User: What surface of the target, Thermotoga archease, does this nanobody cover?

Target: MRKPIEHTADIAYEISGNSYEELLEEARNILLEEEGIVLDTEEKEKMYPLEETEDAFFDTVNDWILEISKGWAPWRIKREGNELKVTFRKIRKKEGTEIKALTYHLLKFERDGDVLKTKVVFDT

Starting nanobody: QVQLVESGGGVVQPGRSLRLSCAASGFTVSTANIGWYRQAPGKQRELVARISVQFGSINYADSVKGRFTISRDNSKNTMYLQMNSLKPEDTAVYYCAAMAVDPRDIVEAHWGQGTQVTVSS

Model: It covers a largely acidic helical stretch, from E21 to E33, and neighbouring strands bearing L39, W75 and several arginines. The binder's CDR2 lies along the helix, CDR3 reaches the strands, and framework residues also take part. Numbering is sequential along each chain. All structures and binding effects described here are computed predictions, not laboratory measurements.

User: What does V101E do in the first round?

Model: It is predicted to stabilize the complex. In CDR3, V101 only grazes the target's W75, whereas glutamate forms a salt bridge with target R89. The binder's D105 loses its own bridge to that arginine, so position 101 may be the better place for the negative charge. This variant becomes the parent, the design that subsequent swaps build on and are compared with.

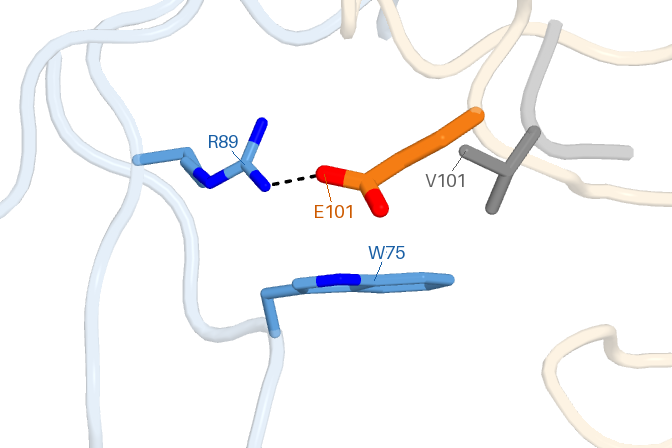
V101E is shown with the old side chain in gray, the new one in orange, and target W75 and R89 in blue. Each close-up shows one of several predicted models, with close polar atoms joined by dashes; a bond that most other predictions lack is treated as absent in the text.

User: And I106W, in the same loop?

Model: Predicted binding is greatly reduced. Both side chains rest against the target's D40 and R92, and binder R104 no longer sits near the like-charged R92, so the contacts don't explain the loss. The indole may simply be too bulky here. I106 stays.

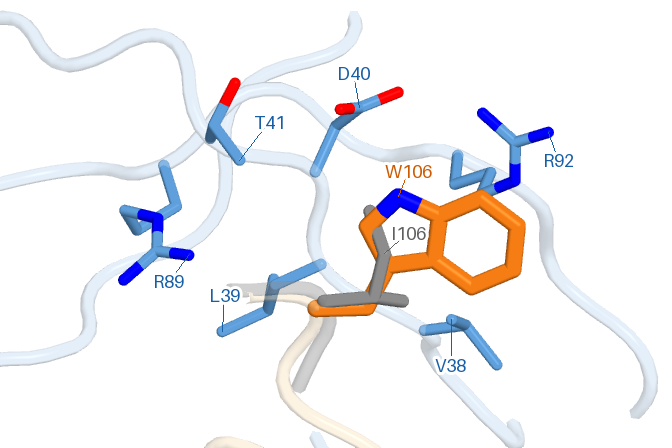
I106W appears among target V38, L39, D40, T41, R89 and R92.

User: What about Q54E in CDR2?

Model: The predicted effect is positive. Q54 hydrogen-bonds to target E25 and the backbone of I77. Glutamate trades those bonds for salt bridges with target R28 and R76, while lying against R76 and I77. Binder T31 and E101 gain hydrogen bonds to target R76 and W75 respectively, though binder N33 loses its bond to target N29. Attraction to the arginines plausibly outweighs repulsion from nearby E25. The parent is now Q54E/V101E.

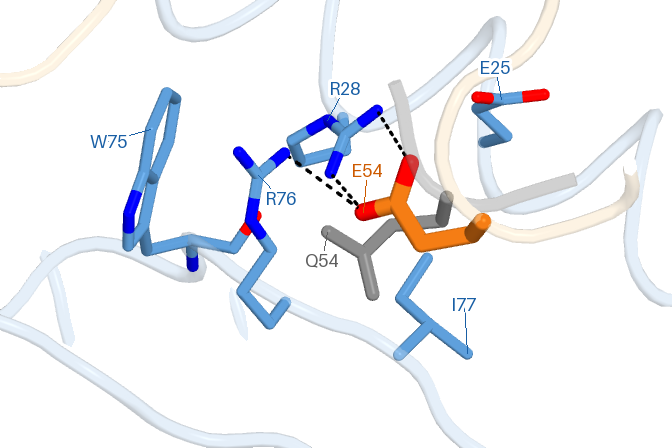
Q54E is drawn with target E25, R28, W75, R76 and I77.

User: How does N59E fare?

Model: It is predicted to weaken binding. In this parent, N59 of CDR2 just brushes target S16. Glutamate presses against target E26, placing like charges together, and binder E101 loses contact with target W75. Repulsion may contribute to the result, and the swap is dropped.

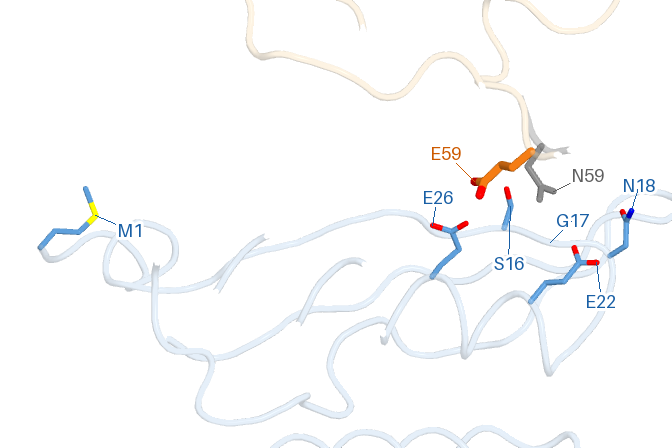
N59E is shown near target S16, G17, N18, E22 and E26.

User: And tyrosine there, N59Y?

Model: Predicted binding is essentially unchanged. The ring makes only glancing contact with target E26. Binder N33, F55 and S57 gain contacts with target N29, L84 and E25 respectively, while binder E101 parts from target W75. These shifts may cancel out, and the parent keeps N59.

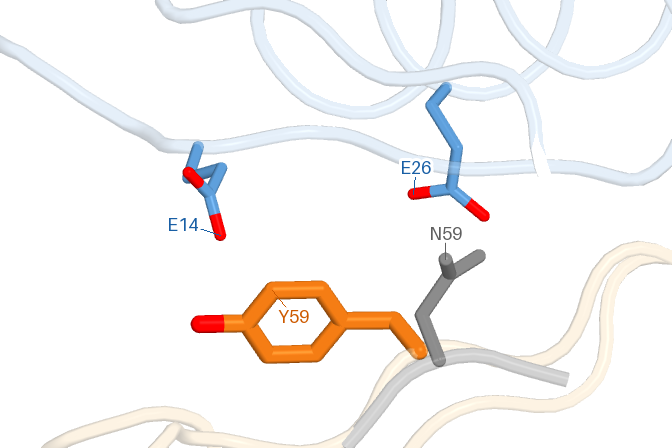
N59Y is drawn with target E14 and E26, the old binder superimposed on the new pose.

User: What happens with M99I?

Model: This variant is predicted to bind more tightly. M99 in CDR3 touches target L32 and W75. Isoleucine keeps both and also meets N29 and E33, suggesting that its branched shape fits the helix better. In the framework, binder Y37 settles against target Y13, Q44 hydrogen-bonds to the backbone of target D10, and R45 pairs with target E34. Binder T31 and E54 lose their contacts with target R76. The parent becomes Q54E/M99I/V101E.

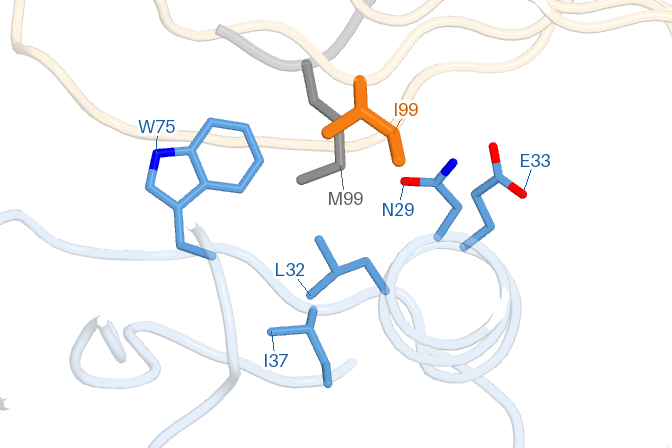
M99I is shown with target N29, L32, E33, I37 and W75.

User: What does removing a side chain with D105G do?

Model: It is predicted to destabilize the complex. The backbone hydrogen bond from this CDR3 position to target R89 survives, but binder Y37 loses its contacts with target Y13 and E33. Glycine might loosen the loop and shift how the binder sits. D105 is retained.

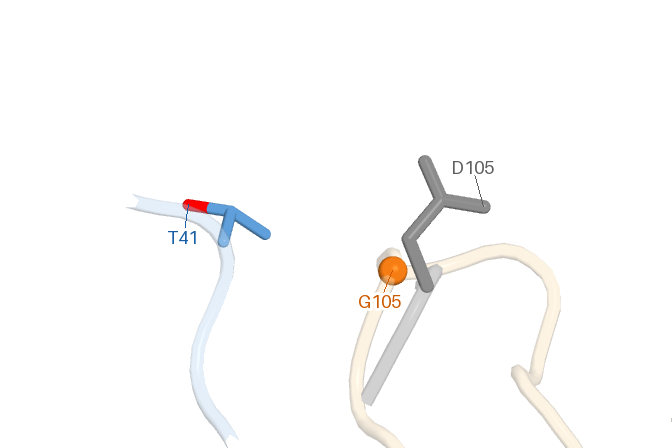
D105G appears beside target T41.

User: And S57N, back in CDR2?

Model: The predicted effect is negative. Asparagine preserves serine's hydrogen bond to target E22 and lies more closely against that residue. However, binder Y37 loses packing with target Y13 and E33, and binder Q44 loses its bond to target D10. Fitting the larger residue may come at the framework's expense, and serine stays.

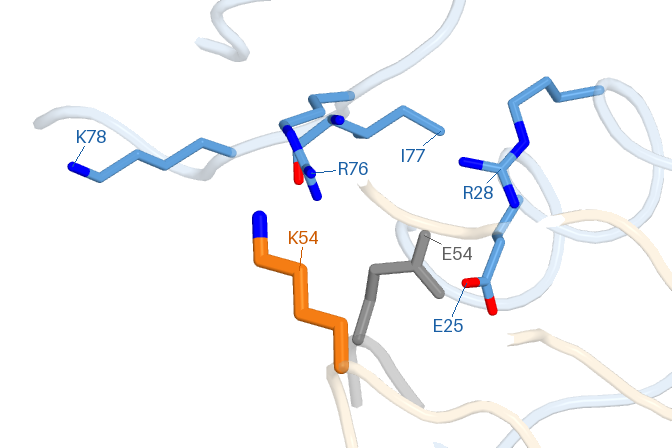
E54K is drawn with target E25, R28, R76, I77 and K78, the variant laid onto the parent's pose.

User: Before that comparison, in round order, comes E54K. What is its outcome?

Model: E54K is predicted to weaken binding sharply. Binder E54 forms a salt bridge with target R28, close to target E25. With lysine, no reliable binding arrangement emerges, so new contacts can't be described. A likely cause is that charge reversal replaces attraction to R28 with repulsion. Neither E54K nor the S57N that follows it enters the parent.

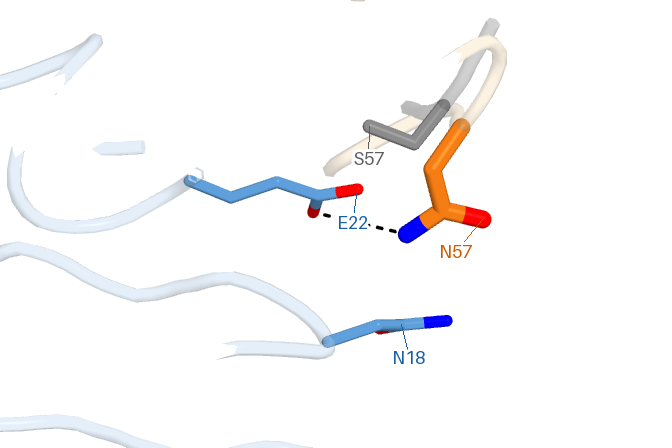
S57N is shown with target N18 and E22.

User: What comes of N59S?

Model: Predicted binding stays about the same. N59 now skims target S16, G17, N18 and E22, while serine skims only S16. Such light contacts seem to contribute little, and the parent stands.

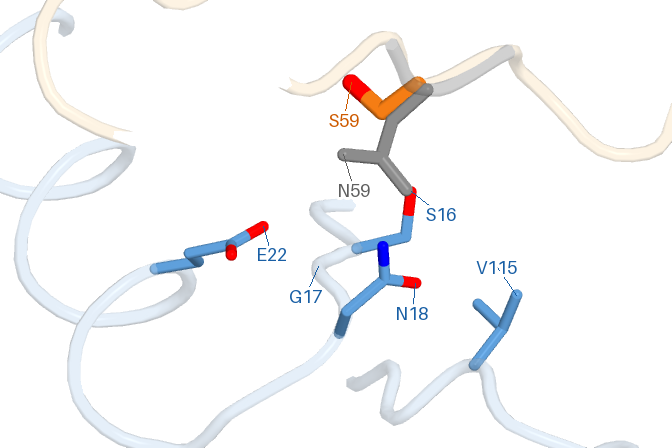
N59S appears with target S16, G17, N18, E22 and V115.

User: How about F55K, next to the acidic helix?

Model: It is predicted to bind far more weakly. The F55 ring in CDR2 spreads across target E21, E22 and E25, whereas lysine hardly reaches E22 and makes no salt bridge. Binder S52 also loses its hydrogen bond to target E25, and L47 its contact with target E26. Glutamates have nonpolar stems, and these appear to suit a broad ring better than a flexible positive side chain. F55 remains.

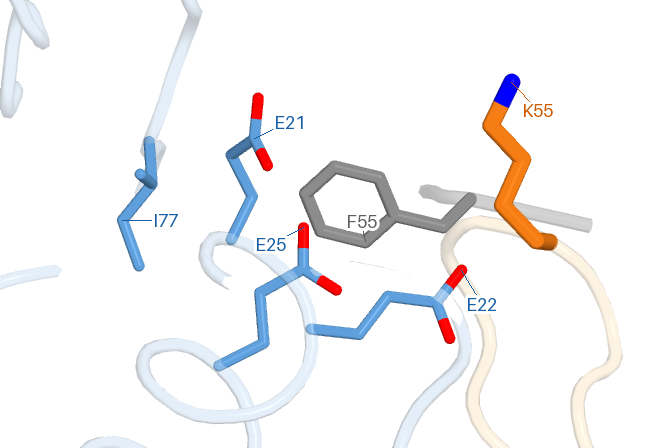
F55K is drawn with target E21, E22, E25 and I77.

User: What does the N59F round show?

Model: Predicted binding is reduced. Phenylalanine replaces asparagine's faint contacts with packing against target S16, G17 and V115. Binder R50 gains a salt bridge to target E22, and I58 a backbone hydrogen bond to target N18, but binder Y37 loses target Y13 and E33. Since the similarly sized tyrosine is tolerated, the cost may come from this shifted pose rather than bulk alone. The swap is not kept.

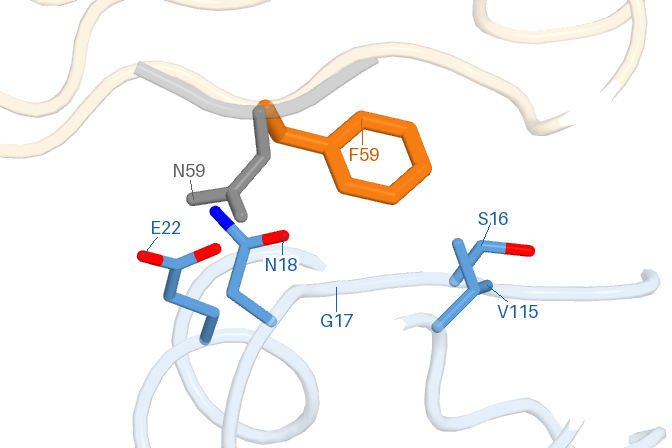
N59F is shown with target S16, G17, N18, E22 and V115, the old binder overlaid on the new pose.

User: And D105E?

Model: Its predicted effect is negative. Both the charge and the backbone hydrogen bond to target R89 persist. Binder Q44 picks up target I11, while L47 comes away from target E26. These small changes offer no clear explanation, and the parent keeps aspartate.

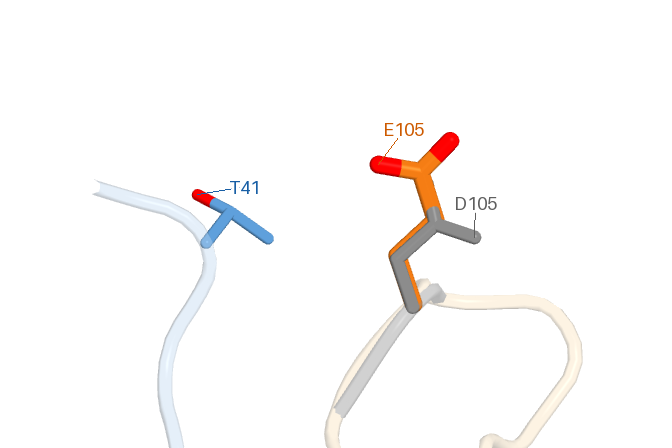
D105E is drawn next to target T41.

User: What about R104Y in CDR3?

Model: It is predicted to destabilize the complex. R104 sits near the like-charged target R92, and tyrosine removes that pairing but only grazes target T41. The contacts don't account for the decline. Arginine stays.

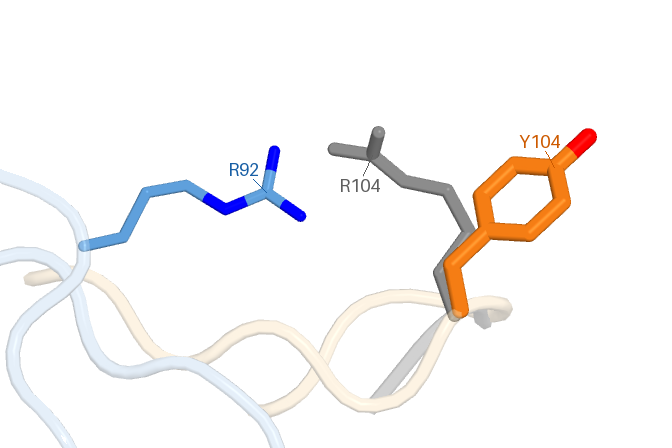
R104Y appears with target R92.

User: And A109P?

Model: Predicted binding is much reduced. A109 in CDR3 rests on target E33, and proline extends that contact to L32, G36 and I37. Proline also restricts the backbone and removes its amide hydrogen, so the extra contact may come with strain or crowding. Binder L47 loses target E26 as well, and the swap is set aside.

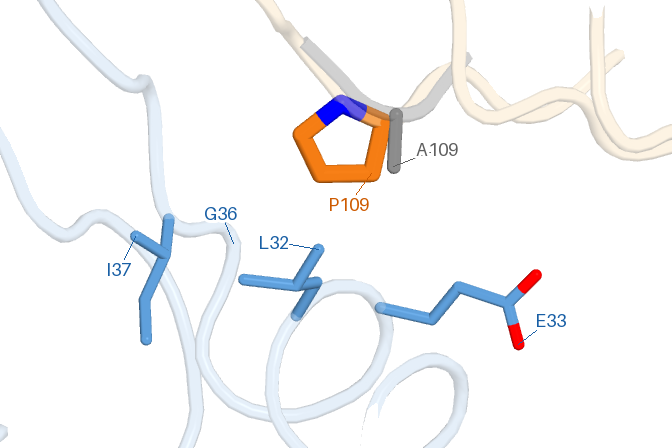
A109P is shown with target L32, E33, G36 and I37.

User: Which design is best overall?

Model: Q54E/M99I/V101E, which is predicted to bind far more tightly than the start, with a confidently modelled interface.

Its sequence: QVQLVESGGGVVQPGRSLRLSCAASGFTVSTANIGWYRQAPGKQRELVARISVEFGSINYADSVKGRFTISRDNSKNTMYLQMNSLKPEDTAVYYCAAIAEDPRDIVEAHWGQGTQVTVSS

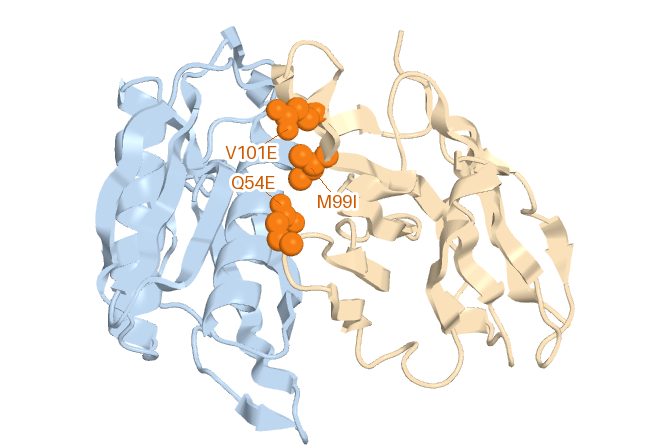
The whole final complex shows the target in pale blue, the binder in pale orange, and the Q54E/M99I/V101E side chains as orange spheres.

User: So what does this target want from a binder?

Model: The predictions favor glutamates at binder positions 54 and 101, facing target R28 and R89, and a branched hydrophobic residue at 99, against target L32 and W75. Along the acidic helix, they favor the binder's aromatic F55 and small polar S57, with R50 bridging to target E26 and E33.

In CDR3, V107 pairs its backbone with target L39, and R104, D105, I106 and A109 each fare better than the replacements tried. The binder's Y37 contacts with target Y13 and E33 look worth preserving, since several poorer variants lose them. Binder position 59 accepts asparagine, serine or tyrosine about equally, but disfavors glutamate and phenylalanine.

Above all, the predictions argue against lysine at binder 54 or 55, tryptophan at 106 and proline at 109.